Interviewer: What is the target?

Designer: A deazaflavin-dependent oxidoreductase of the nitroreductase family, from an Actinomycetes bacterium. The sequence may cover just one domain.

Interviewer: And the site?

Designer: A helix rich in aromatic residues and arginines, with neighboring strands and loops. Every structure and outcome here is computed, and no affinity has been measured.

Interviewer: The target's sequence is MVDRRKNARFQKRFNRFFVWLFKMRKGRLSFRGAPSLVLHTVGRRSGEPRLTPLLYLEVGDGRLSVVASNGGDDRTPAWTHNLLARPEVEVDVAGEHRAYRAALATAAERADLWPRAVAMYKSFSDYQAKTDREIPMVVLTPR

The starting design, a 69-residue minibinder, is QDVSKKIFKEFLSVLYEVFPEQVKEVLKESSKSDSYDEILIRVGEAIWSYAIENQASLYNLLFESEDDQ

In silico complex, binder last:
């Protein structure tokens, strides 16, 4: 009982900081000077909202792509499973909150996008070397 | 304007409890001439970079507040 109330006050202060930070940065948080996005999914098991900061590629026609690397783990990350179960997702990108529909990149799309992802962040190549699974990519299409 | 000293300490205390290494690293590199806003922005960006590099989610703490529902 007491721990739950103490946790609620802690969470309120923690969230107040990120509200302040987003305001100061106009919703544009960086990764080593490069812009990133926040993917909003719904937890497949919990039903709870999930916020995941990710690198992204601009694919054309307003589409974006993200990499489900999980650091080279053999398992696909939870956020990927979430969006497969509920592909209507939302994204904070370039200071805007927008609706997208998520889908796994087709083999042809991935063949084009993967070299671009590695050029953006070379560690993706290292992650692929750690696993026998082909690390998937996700395409986000405006809706 | 810059956040007050009280607000600065409150923010750092909360952030240190969850991300002690990121807070410590930023404070180690900061000078006394840096403003409270500058230090807090650097901490926030360090935490963001950590989340991206590790595919880590902030969601356990962010989603449990009324502001995230």
């Amino acid at each position: 009982m007491v721990d739950r109330r103490k946790n609620a006050r802690f969470q309120k202060r923690f969230n107040r900081f990120f509200v302040w930070l987003f305001k100061m940065r106009k919703g544009r948080l960086s990764f080593r000077g490069a812009p990133s996005l926040v993917l909003h999914t719904v937890g497949r098991r919990s039903g709870e909202p999930r916020l995941t900061p990710l690198l992204y590629l601009e694919v054309g026609d307003g589409r974006l792509s993200v990499v489900a690397s999980n650091g080279g783990d053999d398992r696909t990350p939870a956020w990927t499973h979430n969006l497969l179960a509920r592909p209507e997702v939302e994204v904070d990108v370039a200071g805007e909150h927008r609706a997208y529909r998520a889908a796994l990149a087709t083999a042809a799309e991935r063949a084009d996008l993967w070299p671009r992802a590695v050029a953006m962040y070379k560690s993706f190549s290292d992650y692929q070397a750690k696993t026998d699974r082909e690390i998937p990519m996700v395409v986000l299409t405006p809706r | 304007q810059d956040v007050s000293k009280k607000i600065f300490k409150e923010f750092l205390s909360v952030l240190y409890e969850v991300f002690p290494e990121q807070v410590k690293e930023v404070l180690k590199e900061s000078s006394k001439s840096d403003s409270y806003d500058e230090i807090l922005i650097r901490v926030g960006e360090a935490i963001w970079s950590y989340a991206i590099e590790n595919q880590a989610s902030l969601y356990n703490l962010l989603f449990e507040s009324e502001d995230d529902q």

Each mutant makes one swap in the best design so far, the template. What happens with glutamate 64 to glutamine?

Designer: Predicted binding is essentially unchanged. Neither side chain at this binder loop position keeps steady contact with the target, so the charge seems to matter little. The template stays.

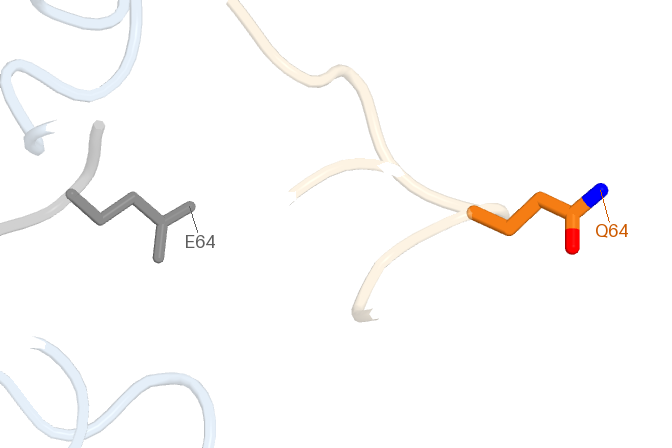
Glutamate 64 to glutamine, with no target residue near enough to draw; close-ups show old side chains in gray, new ones in orange and target residues in blue. The close-ups each come from a single predicted structure, whose polar contacts are dashed; the description keeps to bonds found in a majority of the models.

Interviewer: Leucine 15 to isoleucine?

Designer: That is predicted to strengthen binding, and it becomes the template. Both residues pack from the binder's first helix against the target's Phe14 and Phe17. Isoleucine branches closer to the backbone and may fit these rings better. Elsewhere, binder Leu58 gains target Leu51, and binder Leu62 and Phe63 reach target Gln11.

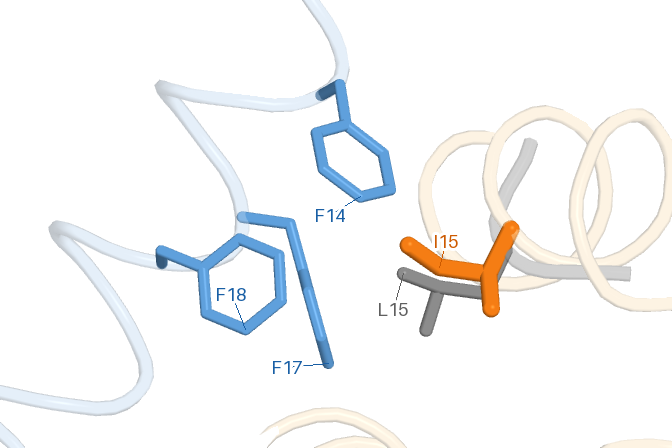
Leucine 15 to isoleucine, with target Phe14, Phe17 and Phe18.

Interviewer: Aspartate 37 to methionine?

Designer: Predicted binding is sharply reduced. Asp37, in the binder's third helix, only grazes target Trp20 and Met24. Methionine packs against Phe17 and Trp20, but the binder's Val3 and Phe11 lose Trp20, suggesting that the newcomer disturbs existing packing.

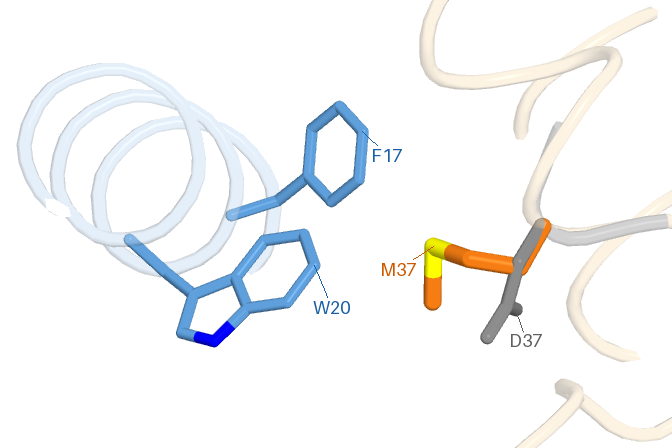
Aspartate 37 to methionine, with target Phe17 and Trp20.

Interviewer: Valine 14 to serine?

Designer: The model makes this mutant less likely to bind. Val14, in the first helix, rests on target Phe10, Arg13 and Phe14. Small, polar serine only brushes Phe10 and Arg13, and the pose shifts, probably because a nonpolar support is gone.

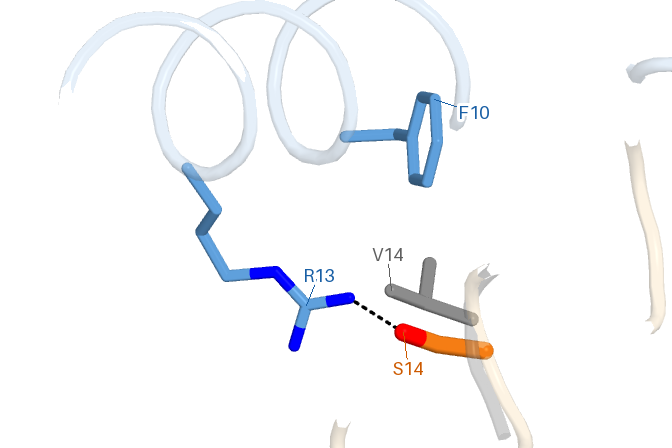
Valine 14 to serine, with target Phe10 and Arg13.

Interviewer: What about aspartate 37 to isoleucine?

Designer: It is predicted to destabilize the complex greatly. Isoleucine packs on target Trp20, where aspartate makes only light contact, and again binder Val3 and Phe11 lose that ring. Two differently shaped hydrophobic residues seem to compete with their own neighbors here.

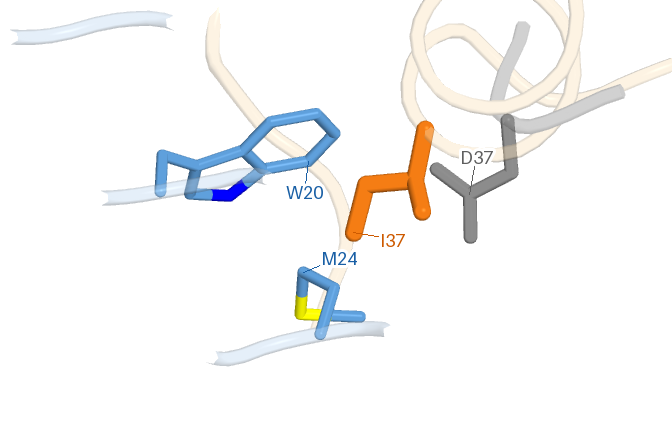
Aspartate 37 to isoleucine, with target Trp20 and Met24.

Interviewer: Alanine 56 to lysine?

Designer: Predicted binding is improved, so Lys56 is carried forward with Ile15. Either residue in this binder loop scarcely touches target Thr52 and Pro53, so direct contacts don't explain it. The effect may be indirect: binder Ile41 regains target Met24, and Asp67 in the binder's tail now packs on target Gly43 and hydrogen bonds to the backbone of Arg45.

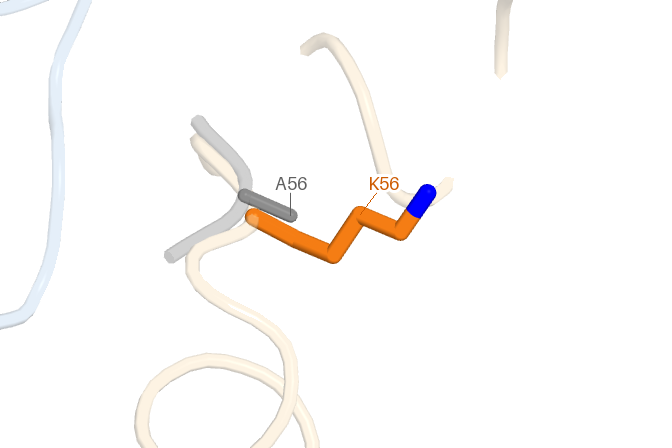
Alanine 56 to lysine, with no target residue near enough to draw.

Interviewer: Serine 49 to alanine?

Designer: Predicted binding stays about level, and the template keeps serine. Both small side chains sit against target Phe31 from the third helix, so the hydroxyl appears dispensable.

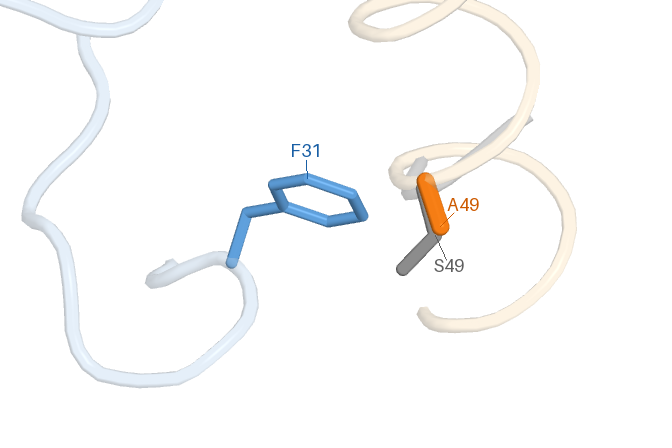
Serine 49 to alanine, with target Phe31.

Interviewer: Isoleucine 52 to lysine?

Designer: By the model, it is far less likely to bind. Ile52, in the third helix, nestles among target Phe31, Pro53 and Leu55, whereas lysine just skims Ser30 and Phe31. The pose shifts, and binder Trp48 loses its hydrogen bond to target Ser36. This nonpolar patch probably has no way to accommodate a charge.

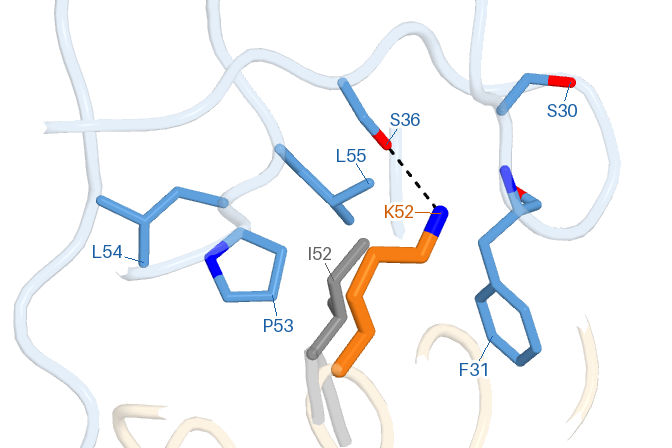
Isoleucine 52 to lysine, with target residues including Phe31, Pro53 and Leu55.

Interviewer: Glutamate 45 to aspartate?

Designer: This swap is predicted to weaken binding. Both acids form a salt bridge from the third helix to target Arg25. The shorter one may hold it with poorer geometry, and binder Asp67 loses target Gly43 and Arg45, but the cause is uncertain.

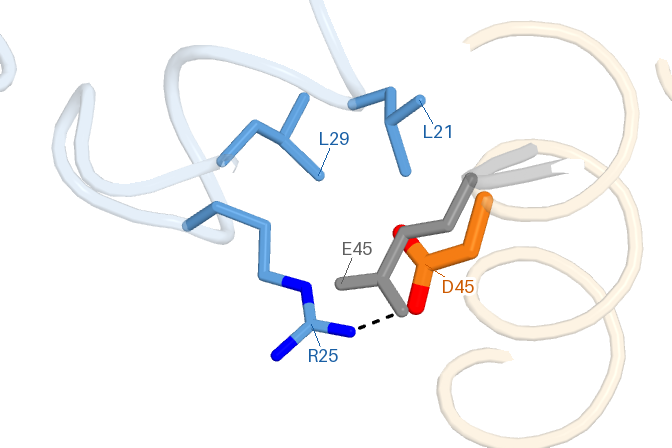
Glutamate 45 to aspartate, with target Leu21, Arg25 and Leu29.

Interviewer: Isoleucine 15 to methionine?

Designer: Predicted binding is reduced. Methionine keeps target Phe14 and Phe17 and extends to Phe18, while binder Leu61 loses Phe14. Since isoleucine also outdoes leucine, I infer that a compact, early-branching shape suits this spot better than extra reach.

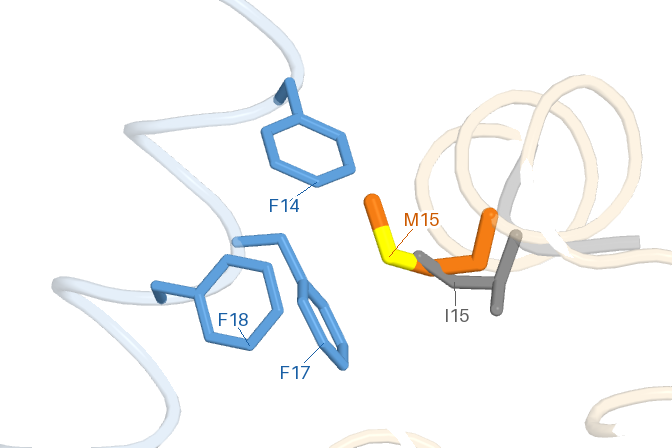
Isoleucine 15 to methionine, with target Phe14, Phe17 and Phe18.

Interviewer: Glutamate 53 to aspartate?

Designer: The complex is predicted to be less stable. At this third-helix position, aspartate retains the packing on target Phe31 and the salt bridge to Arg32, and adds a hydrogen bond to Tyr121. Those contacts don't account for the decline, though binder Asp37 and Asp67 lose contacts elsewhere.

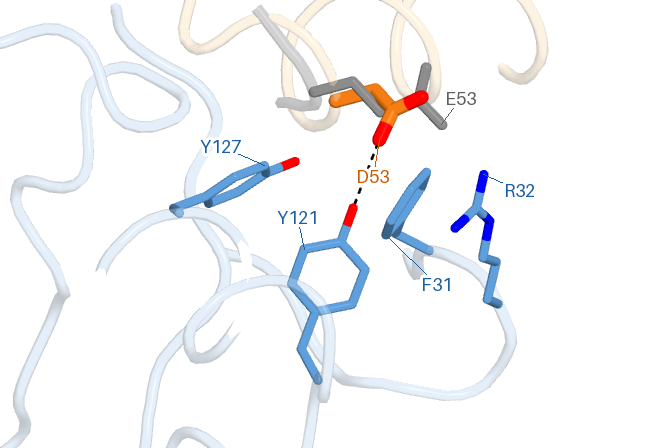
Glutamate 53 to aspartate, with target Phe31, Arg32, Tyr121 and Tyr127.

Interviewer: Leucine 58 to methionine?

Designer: It is less likely to bind, by the model. From the fourth helix, both residues pack on target Phe18, Leu51 and Pro53 and share a backbone hydrogen bond with Leu51. With the same partners, the difference may lie in fit, since methionine is more flexible and unbranched.

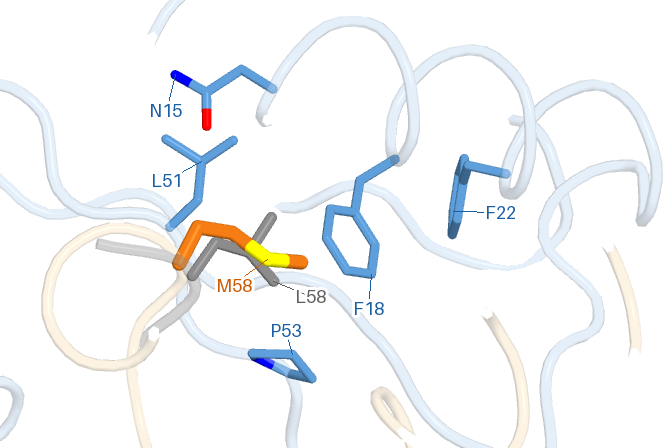
Leucine 58 to methionine, with target residues including Phe18, Leu51 and Pro53.

Interviewer: Aspartate 68 to threonine?

Designer: Predicted binding weakens. Asp68, in the binder's tail, lightly touches target Ala78. Threonine makes a backbone hydrogen bond to Arg45, but neighboring binder Asp67 loses its hold on target Gly43, Arg45 and Ser46. Removing a negative charge beside an arginine-rich loop may also hurt.

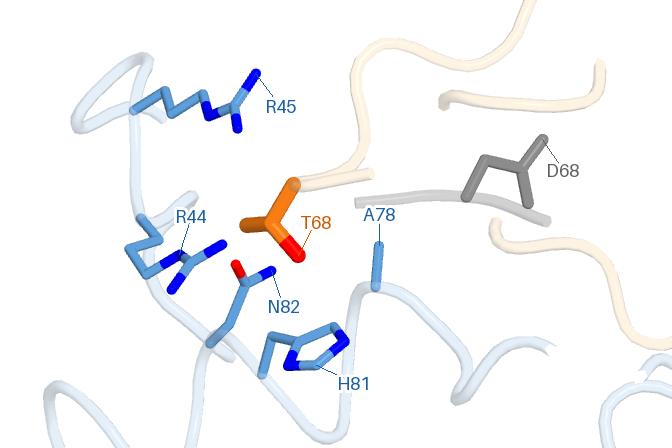
Aspartate 68 to threonine, with target residues including Arg44, Arg45 and Ala78.

Interviewer: Leucine 58 to arginine?

Designer: That is predicted to weaken binding severely. Arginine has no lasting target contact, so leucine's packing on target Phe18, Leu51 and Pro53 disappears, along with the backbone hydrogen bond. A long, charged side chain presumably cannot settle into that hydrophobic cluster.

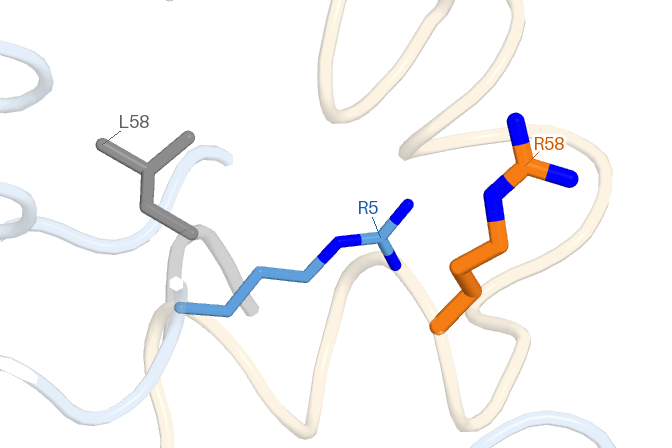
Leucine 58 to arginine, with target Arg5.

Interviewer: And valine 14 to serine, now in the template with Lys56?

Designer: Predicted binding is reduced here too. Serine keeps target Phe10 but gives up Arg13 and Phe14. As before, binder Val3 and Phe11 come off target Trp20, so the effect seems to spread along the binder.

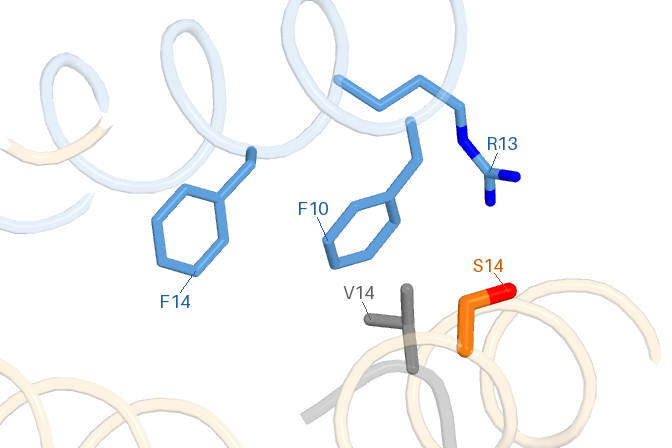
Valine 14 to serine, with target Phe10, Arg13 and Phe14.

Interviewer: Valine 14 to alanine?

Designer: It is predicted to destabilize the complex. Alanine holds only target Arg13, losing both Phe10 and Phe14. Because it is nonpolar, serine's polarity is unlikely to be the whole problem. The position appears to need valine's bulk.

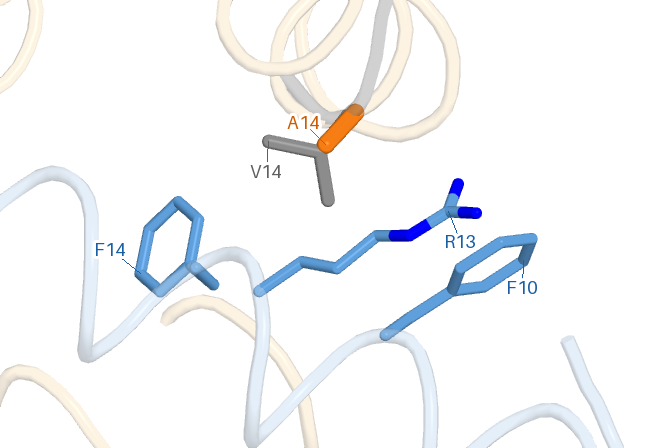
Valine 14 to alanine, with target Phe10, Arg13 and Phe14.

Interviewer: Phenylalanine 63 to tyrosine?

Designer: There is no clear change in predicted binding, so phenylalanine stays. In this binder loop, tyrosine keeps target Gln11 and loses Asn7. Binder Asp67 lets go of the target loop around Arg45, while binder Asp68 gains a salt bridge to target Arg50. Losing Asp67's contacts therefore doesn't always carry a net cost, which cautions against blaming it for other declines.

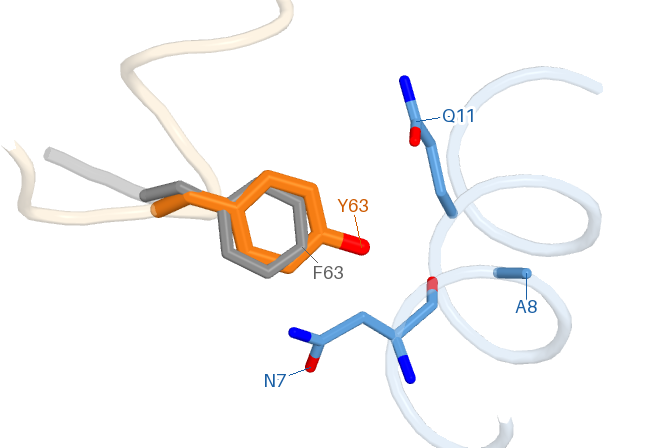
Phenylalanine 63 to tyrosine, with target Asn7, Ala8 and Gln11.

Interviewer: Tyrosine 59 to glutamine?

Designer: The prediction is for weaker binding. Both residues pack on target Arg50 from the fourth helix, and glutamine adds a hydrogen bond to the backbone of Leu51. An aromatic ring offers arginine a broad face to lie against, which may be worth more than that bond.

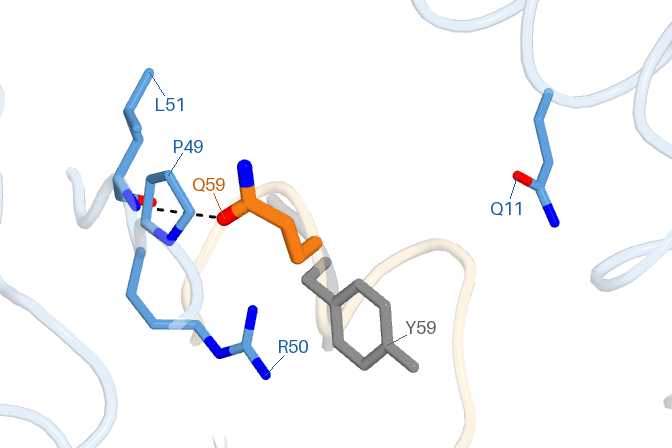
Tyrosine 59 to glutamine, with target residues including Arg50 and Leu51.

Interviewer: Glutamine 55 to glycine?

Designer: This is predicted to stabilize the complex, and it becomes the template. Gln55, in the loop between the third and fourth helices, packs on target Asn70 and hydrogen bonds to Trp79. Glycine merely brushes Asn70, while binder Leu61 gains target Phe18. Its backbone freedom may let the turn relax and the fourth helix seat better.

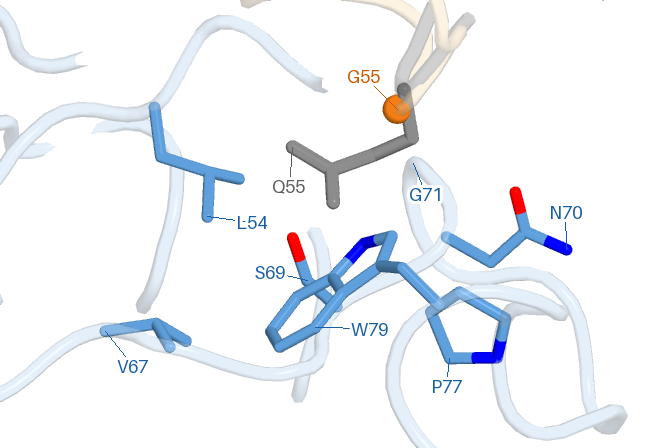
Glutamine 55 to glycine, with target residues including Asn70 and Trp79.

Interviewer: Which design comes out best overall?

Designer: That one, with Ile15, Gly55 and Lys56. Its predicted binding is greatly improved over the start, and the modelled interface is confident. Its sequence is QDVSKKIFKEFLSVIYEVFPEQVKEVLKESSKSDSYDEILIRVGEAIWSYAIENGKSLYNLLFESEDDQ

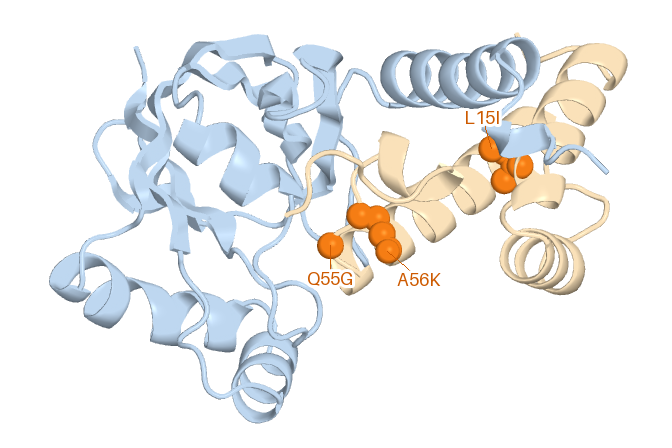
The final complex, with the target in pale blue, the binder in pale orange and side chains that differ from the start as orange spheres.

Interviewer: So what does this target want from a binder?

Designer: The predictions favor closely fitted nonpolar side chains: binder Val14 and Ile15 against the target's helical phenylalanines, Ile52 among target Phe31, Pro53 and Leu55, and Leu58 against target Phe18, Leu51 and Pro53. Binder Phe11 and Trp48 also pack broadly, though neither is swapped.

Around that core, they favor binder glutamates at 45 and 53 facing target Arg25 and Arg32, tyrosine at 59 against target Arg50, and aspartate at 68 in the tail. The binder's turn does better with glycine at 55 and lysine at 56, while positions 49, 63 and 64 tolerate conservative swaps.

They argue against positive charges at binder positions 52 and 58, smaller residues at 14, methionine at 15 or 58, shorter acids at 45 or 53, and bulky hydrophobic residues at 37, where a new contact with target Trp20 comes with the loss of existing ones.